# Nanobody design against a DUF305 domain-containing protein

The target is a DUF305 domain-containing protein from Cohnella faecalis.

Target sequence: MIASLWYYQGRSRKGIFDHRAIKPENVFNQCANDFERSAYRRGFEPIAQTMFFEMGTAPVTNGVNANFVREMIPHHEGAVRMSNNVLQFNICPGLKLILYAIITTQCEGIRQLKHLLNHLDNC

Starting nanobody, numbered sequentially along the chain, as is the target: QVQLVESGGGLVQAGGSLRLSCAASGSISSFSTAGWYRQAPGKQRELVAAIARYGRTKYADSVKGRFTLSRDNAKNTVYLQMNSLKPEDTAVYYCNVQDLMIYWGQGTQVTVSS

Here is the predicted structure of the unmutated complex.
């Protein structure tokens, strides 16, 4: 009884934390460091500010269609810029694939929205 | 590839004026928002002024009425006219241009002496 409790207590109490390198210090080092978080935010904040500034200063006319398109172009540009910003960092392969898909689809959407806007303004 | 060429920084006495310019060269496809940020030693970088693609501007409260941001879209250039300069305006000034990619200038030192 005593020997088996000894084995269990050591493993069951700290099974997760005794799984080798899972210590508070190692978790912090694996998740992020202050420099990467700071550099990420320094890149992200101007992009977000620009996106909202451009969306908020888009011309407003009588047509809901054109007004929506003028707001959505900078929104899509923001998504591309945000994706390019995070790609400068060490990110997982799964997120990287999603980011390339975002960039591709958003760039095509921008092209189509700009084309449509020219026709809406002429109508 | 886009390069930003900043100019116009330097040393000036309080009450004086400087004009910063930032010219974008290379393959730039569109020109949405441009502006200037500044960073003094030991402080976070802050927005000074920004101009949207349609010409609307915004300014930090500390520079309103003293600084004027303008752009020349044909030259892909932005200008910051800085009047009534104060010692508190001393910082490295960074041009920021946001096409589909984001470009930063190398920074230009502005020093305002008493």
């Amino acid at each position: 009884m005593i020997a088996s409790l000894w084995y269990y207590q050591g493993r069951s109490r700290k099974g997760i934390f005794d799984h080798r390198a899972i210590k508070p210090e190692n978790v912090f080092n694996q998740c992020a460091n202050d420099f990467e978080r700071s550099a990420y935010r320094r890149g992200f904040e101007p992009i977000a500010q620009t996106m909202f500034f451009e969306m908020g200063t888009a011309p407003v006319t009588n047509g809901v269609n054109a007004n929506f398109v003028r707001e959505m172009i900078p929104h899509h540009e923001g998504a591309v810029r945000m994706s390019n910003n995070v790609l400068q960092f060490n990110i997982c392969p799964g997120l990287k694939l999603i980011l390339y898909a975002i960039i591709t689809t958003q760039c095509e959407g921008i092209r189509q929205l700009k084309h449509l806007l020219n026709h809406l303004d002429n109508c | 590839q886009v390069q930003l060429v900043e100019s116009g920084g330097g040393l000036v006495q309080a009450g004086g004026s400087l004009r910063l310019s930032c010219a974008a060269s290379g393959s730039i496809s569109s020109f949405s928002t441009a502006g200037w940020y500044r960073q003094a030693p030991g402080k976070q970088r802050e927005l000074v002024a920004a101009i949207a693609r349609y010409g609307r501007t915004k300014y930090a409260d500390s520079v309103k009425g003293r600084f004027t941001l303008s752009r020349d879209n044909a030259k892909n250039t932005v200008y910051l006219q800085m009047n009534s300069l104060k010692p508190e305006d001393t910082a490295v000034y960074y041009c920021n241009v946001q096409d589909l990619m984001i470009y930063w200038g190398q920074g230009t030192q502005v020093t305002v002496s008493s």

Every structure and binding effect described here is computed rather than measured.

Round 1. Mutating A to V at position 52 and Q to R at position 98 is predicted to destabilize the complex. In the parent sequence, binder A52 in CDR2 rests against target F53, while binder Q98 in CDR3 hydrogen-bonds to target P46, T50 and R81. The variant cannot be placed reliably on the target, so its contacts are unknown and neither mutation can be singled out.

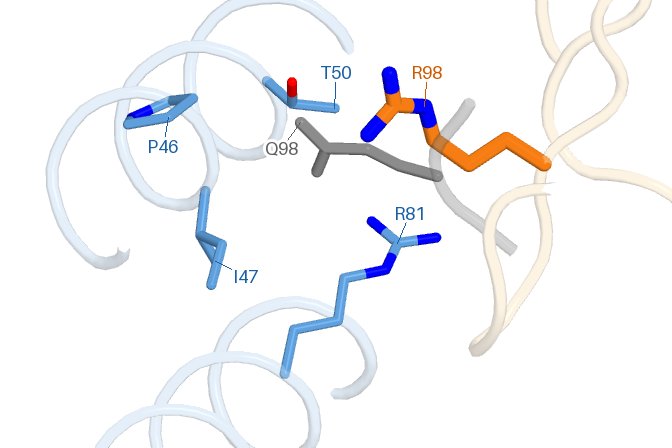
Q to R at position 98, with the old side chain gray, the new one orange, and target P46, I47, T50 and R81 blue. In every panel, a dashed line is a polar contact in that particular model; only those that persist from model to model count as bonds in the text.

Round 2. With A to P at position 52 in place, predicted binding falls. Again no dependable bound structure emerges. Proline restricts the backbone and removes an amide hydrogen, so it may distort the stretch of CDR2 where alanine meets target F53.

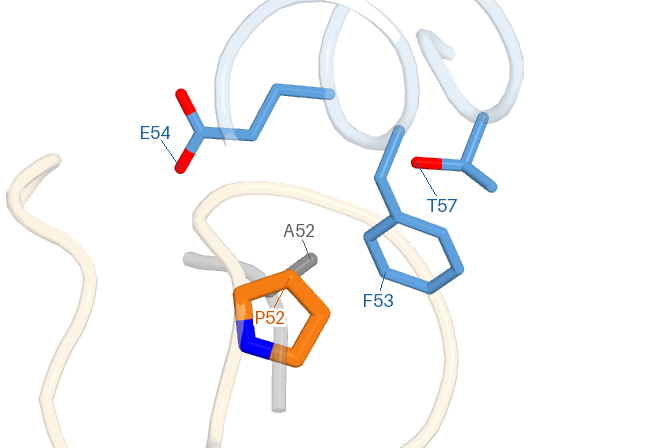
A to P at position 52, near target F53, E54 and T57.

Round 3. According to the prediction, the variant with A to G at position 52 and R to K at position 53 binds far better than the parent sequence. Glycine only grazes target F53. Lysine keeps arginine's salt bridge to target E77, gives up the one to E54, and avoids the like charge of target R81, though target K114 stays close. Binder Y54 also gains packing and a hydrogen bond with target R70. Less repulsion or a more adaptable loop could explain the gain, and both mutations are carried forward.

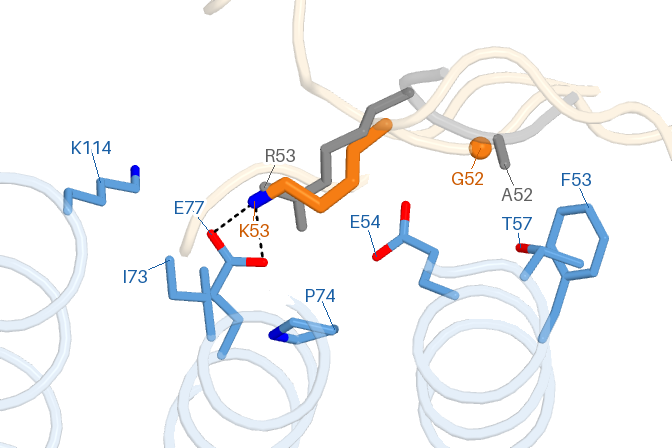
A to G at position 52 and R to K at position 53, with target F53, E54, E77 and K114.

Round 4. With Y to N at position 54 and M to A at position 101, modelled engagement of the target wanes. The tyrosine lies against target A58, P59 and R70 and bonds to the R70 backbone, whereas asparagine makes only a hydrogen bond to the backbone of target T57. In CDR3, alanine loses methionine's contact with target N84. Reduced packing at either site could be responsible.

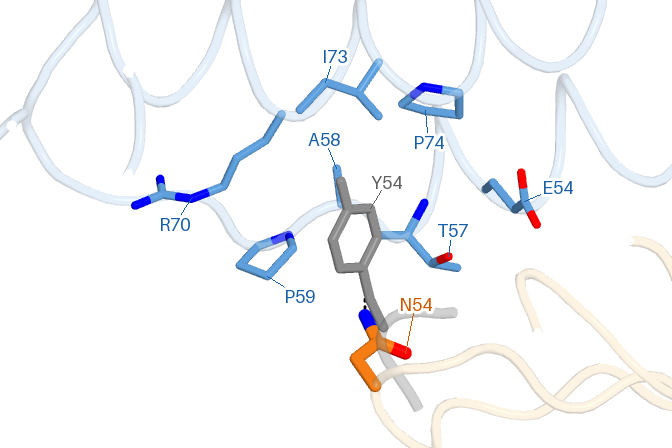
Y to N at position 54, with target T57, A58, P59 and R70.

Round 5. Once K to F at position 58 and Q to T at position 98 are introduced, the nanobody is predicted to become a far weaker binder. Phenylalanine leans on target F53 as lysine does. Threonine still touches target T50 and R81 but makes none of glutamine's hydrogen bonds, perhaps for lack of reach. Binder K53 also loses its salt bridge to target E77.

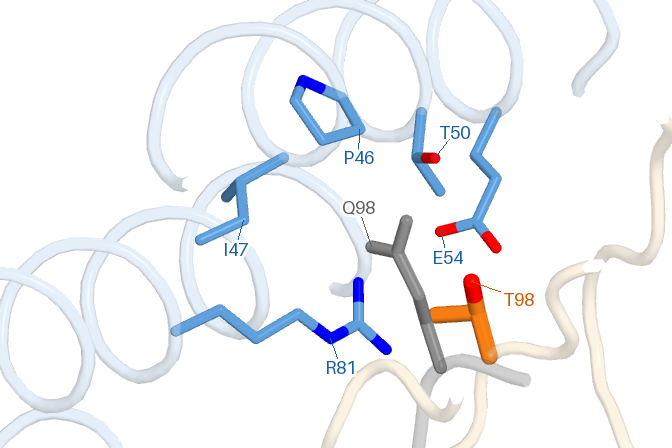
Q to T at position 98, with target P46, T50 and R81.

Round 6. Together, Y to D at position 54 and L to Y at position 100 push predicted binding sharply downward. No trustworthy complex is available to explain this. Aspartate removes the ring that meets target P59 and R70, while tyrosine may be too bulky where binder L100 skims target E77, V80 and their neighbours.

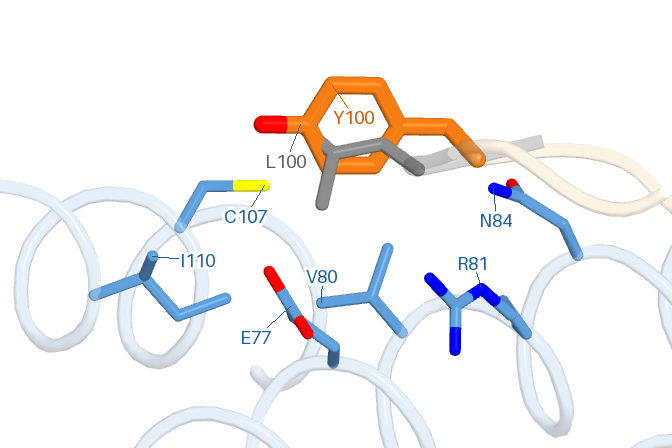
L to Y at position 100, with target E77, V80, R81, N84, C107 and I110.

Round 7. Mutating A to M at position 34 stabilizes the modelled complex. Neither residue at this CDR1 position makes a lasting target contact, and binder Q98 loses its backbone hydrogen bond to target R81, so the contacts do not explain the gain. Methionine may fill space within the nanobody and steady its loops. It joins the parent sequence.

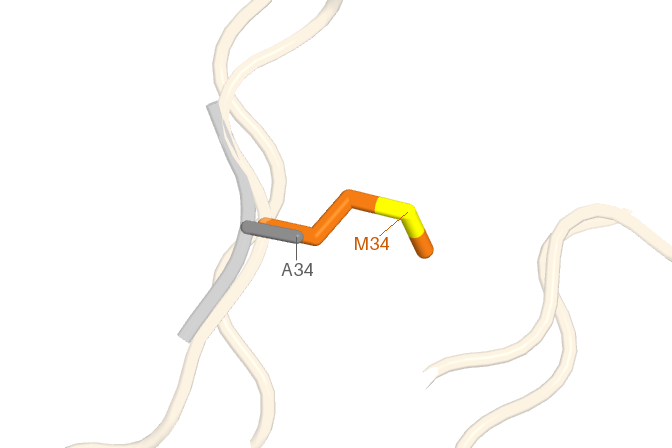
A to M at position 34, with no target residue close enough to draw.

Round 8. With G to Y at position 52 and Q to D at position 98 in place, predicted binding falls steeply. Tyrosine presses against target T50, F53 and E54, and aspartate trades glutamine's hydrogen bonds for a salt bridge to target R81. The nanobody shifts, however, breaking the hydrogen bond from binder T33 to target E54 and parting binder Y37 from target P46. The new contacts apparently do not repay the disruption.

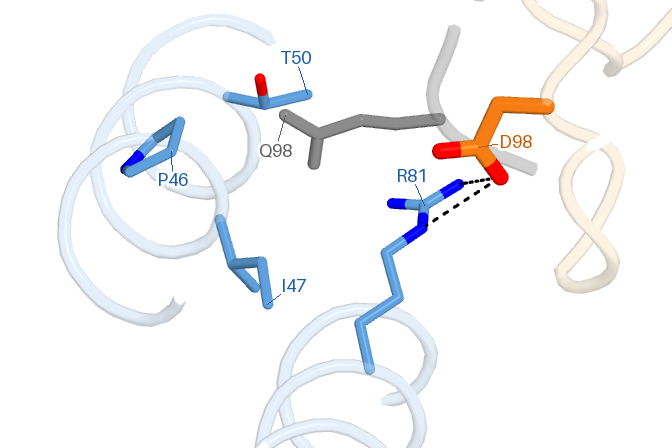
Q to D at position 98, with target P46, I47, T50 and R81.

Round 9. The variant with Q to V at position 98 and D to R at position 99 is predicted to bind worse than the parent sequence. Valine still touches target T50, but its nonpolar side chain cannot reproduce glutamine's hydrogen bonds to that residue and the backbone of target P46. Arginine preserves the bond from the binder backbone to target R81. This points toward position 98, although the charge reversal may also matter.

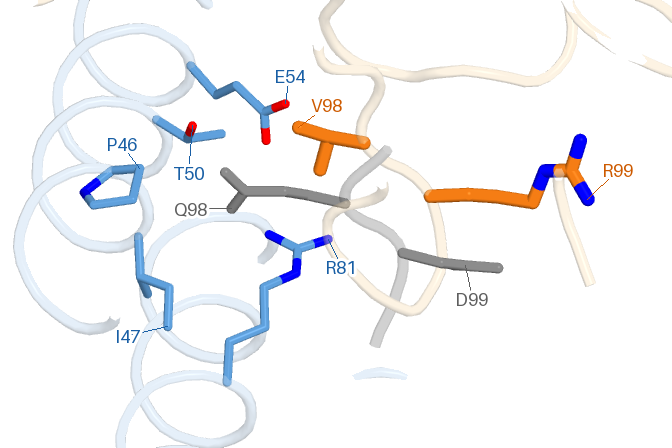
Q to V at position 98 and D to R at position 99, with target P46, T50 and R81.

Round 10. With K to N at position 53, computed engagement of the target weakens. Asparagine keeps the backbone hydrogen bond to target E54 but loses the packing there and the salt bridge to target E77. This single mutation suggests that a long, positive side chain suits this acidic patch.

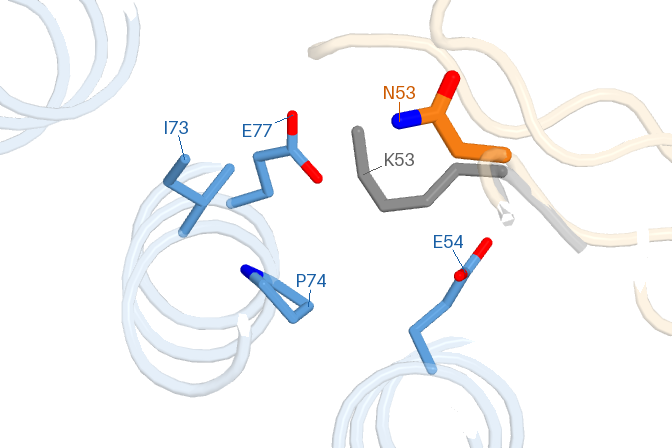
K to N at position 53, with target E54, I73, P74 and E77.

Round 11. Once K to Y at position 53 and T to W at position 57 are introduced, the nanobody is expected to bind much more weakly. Tyrosine preserves the contacts with target E54 but cannot form the salt bridge to target E77, again suggesting that charge matters. Tryptophan, like threonine, only brushes target F53, though a cost from its bulk cannot be excluded.

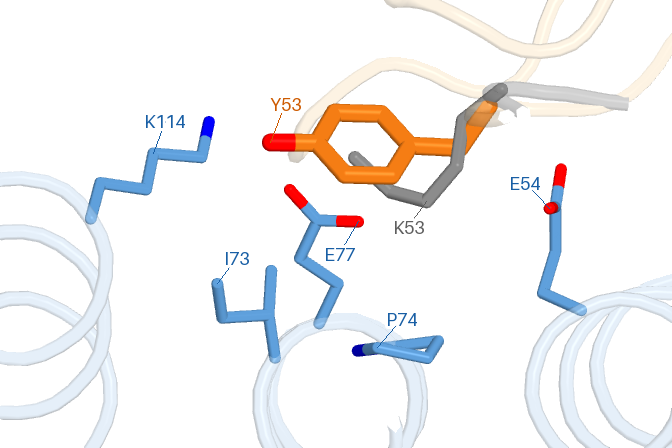
K to Y at position 53, with target E54, E77 and K114.

Round 12. Combining T to F at position 57 with D to Q at position 99 moves predicted binding essentially nowhere. Binder position 57 remains at the fringe of target F53. Position 99 bonds to target R81 through its backbone, which may be why its negative charge is dispensable here. The parent sequence stays as it is.

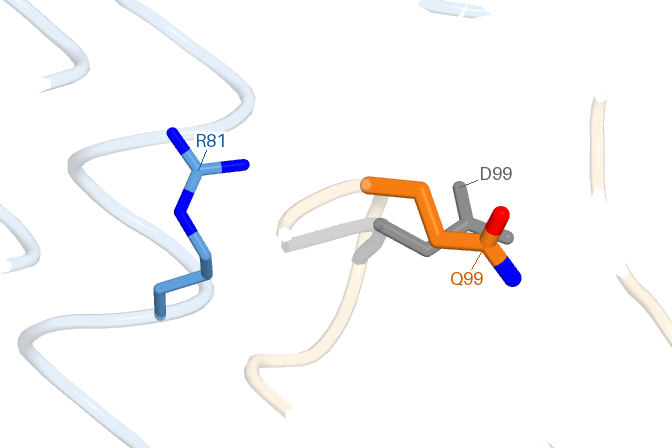
D to Q at position 99, beside target R81.

Round 13. Mutating D to N at position 99 and I to P at position 102 greatly destabilizes the predicted complex. Asparagine retains the backbone bond to target R81, while packing at position 102 moves from target P46 and I47 to I47 and R81. Nearby binder residues even gain hydrogen bonds, so the contacts do not account for the loss. Proline may strain CDR3.

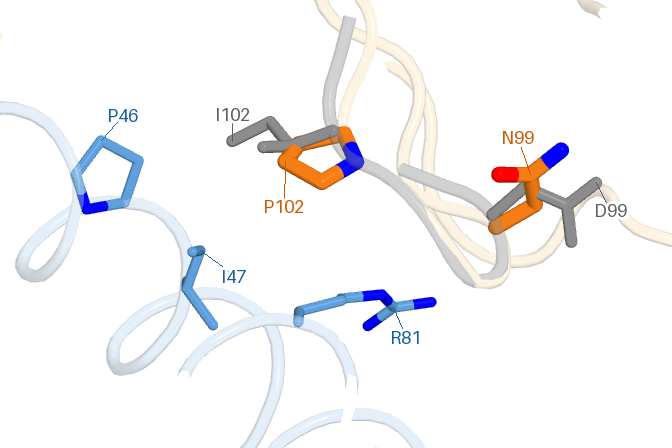
D to N at position 99 and I to P at position 102, with target P46, I47 and R81.

Round 14. With A to M at position 50 and I to V at position 102 in place, predicted binding rises. Alanine in CDR2 scarcely reaches target F53, whereas methionine lies along Q49, T50 and F53 of the target helix. Valine keeps target I47 and exchanges P46 for R81. Fuller coverage of the helix plausibly outweighs the hydrogen bonds lost by binder K53 and Y54, but neither mutation is tested alone. Both enter the parent sequence.

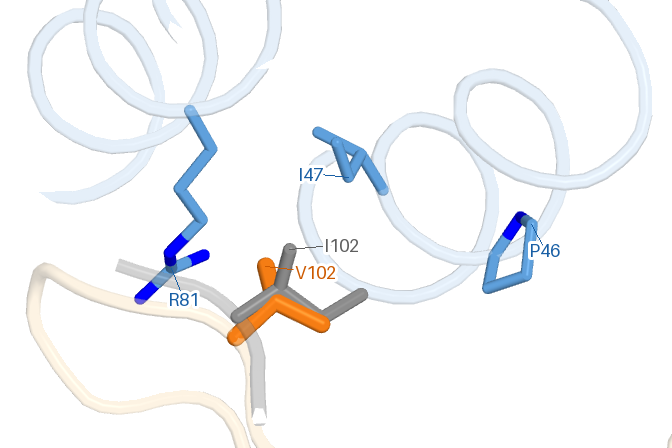
I to V at position 102, with target P46, I47 and R81.

Round 15. According to the prediction, the variant with T to P at position 57 and D to W at position 99 binds worse than the parent sequence. Proline loses a glancing contact with target F53, and tryptophan keeps the backbone bond to target R81. Next to them, binder R56 leaves target T57 and binder L100 leaves target E77 and V80, suggesting that the mutations disturb their loops.

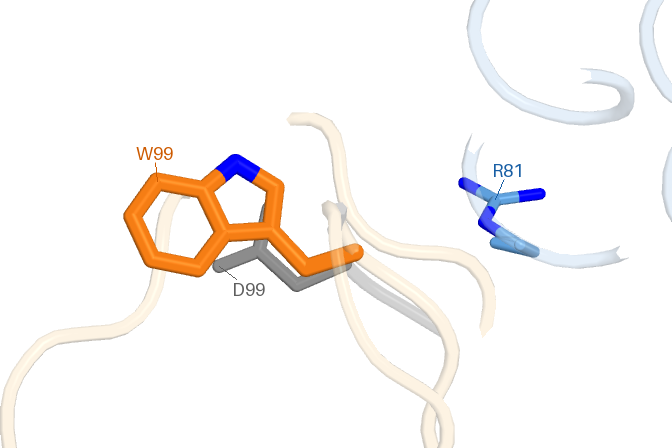
D to W at position 99, beside target R81.

Round 16. With G to D at position 52 and V to D at position 102, modelled engagement of the target drops sharply. Binder D52 meets target F53 and hydrogen-bonds to target T57, but binder D102 gives up valine's packing against target I47 and R81, retaining only a faint touch on I47. Both carboxylates sit beside nonpolar side chains, where shedding water is probably costly.

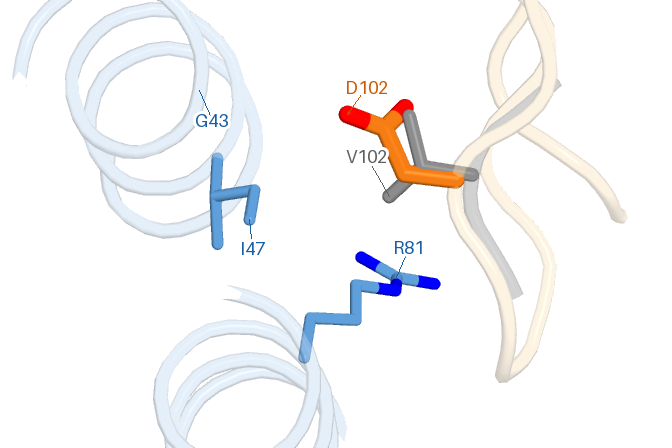
V to D at position 102, with target G43, I47 and R81.

Round 17. Once T to V at position 57 and Q to Y at position 98 are introduced, the nanobody is predicted to bind about as tightly as before. Valine, like threonine, hardly engages target F53. Tyrosine reproduces glutamine's hydrogen bonds to target T50 and the P46 backbone, which suggests that reaching these partners matters more than residue identity. Neither mutation is kept.

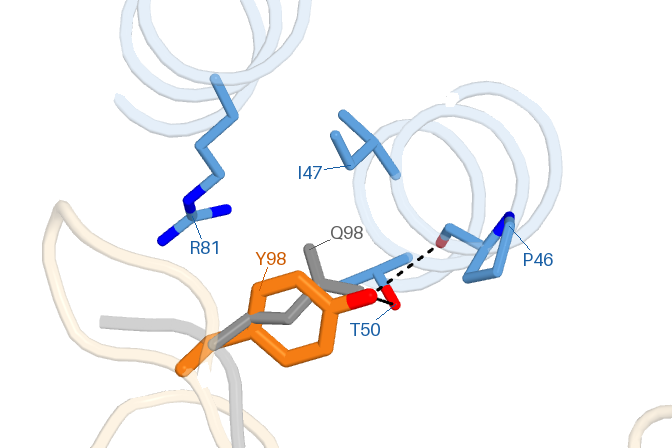
Q to Y at position 98, with target P46, I47, T50 and R81.

The best design is the one from round 14, predicted to bind far better than the start and with a confidently modelled interface. It carries A to M at positions 34 and 50, A to G at position 52, R to K at position 53 and I to V at position 102.

Final sequence: QVQLVESGGGLVQAGGSLRLSCAASGSISSFSTMGWYRQAPGKQRELVAMIGKYGRTKYADSVKGRFTLSRDNAKNTVYLQMNSLKPEDTAVYYCNVQDLMVYWGQGTQVTVSS

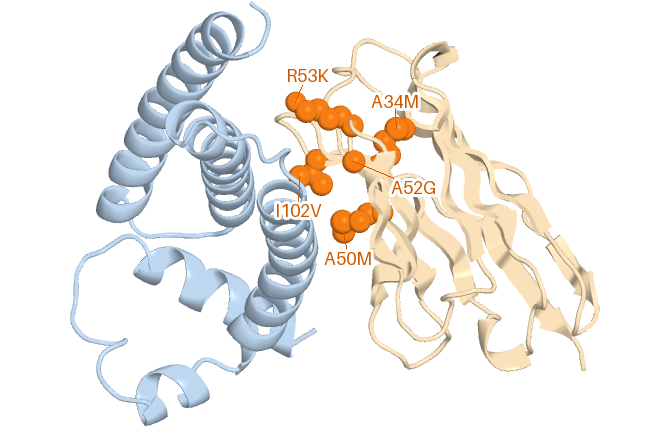
The final complex, with the target pale blue, the binder pale orange and side chains that differ from the start as orange spheres.

The predictions favor a binder that covers the target's helical face from P46 to T57 and reaches across to target E77 and R81. Aromatic framework residues Y37 and W104 of the binder rest on target P46. Binder T33, M50 and K58 gather around target F53, with T33 also hydrogen-bonding to target E54. Binder position 98 appears to need a long, neutral side chain able to bond to target T50 and the P46 backbone, as glutamine and tyrosine do.

In CDR2, the favored combination is methionine at 50, glycine at 52, lysine at 53 to pair with target E77, and tyrosine at 54 against target P59. In CDR3, it is leucine at 100 and a branched hydrophobic residue at 102 against target I47. Methionine at binder position 34 helps without steady target contact, while binder positions 57 and 99 tolerate some change but show no gain.

The predictions disfavor removing the positive charge at binder position 53 or placing proline at 52. With less certainty, because the mutations come in pairs, they also argue against proline at 57 or 102, bulk at 52, aspartate at 52 or 102, smaller residues at 54, and short or charged side chains at 98.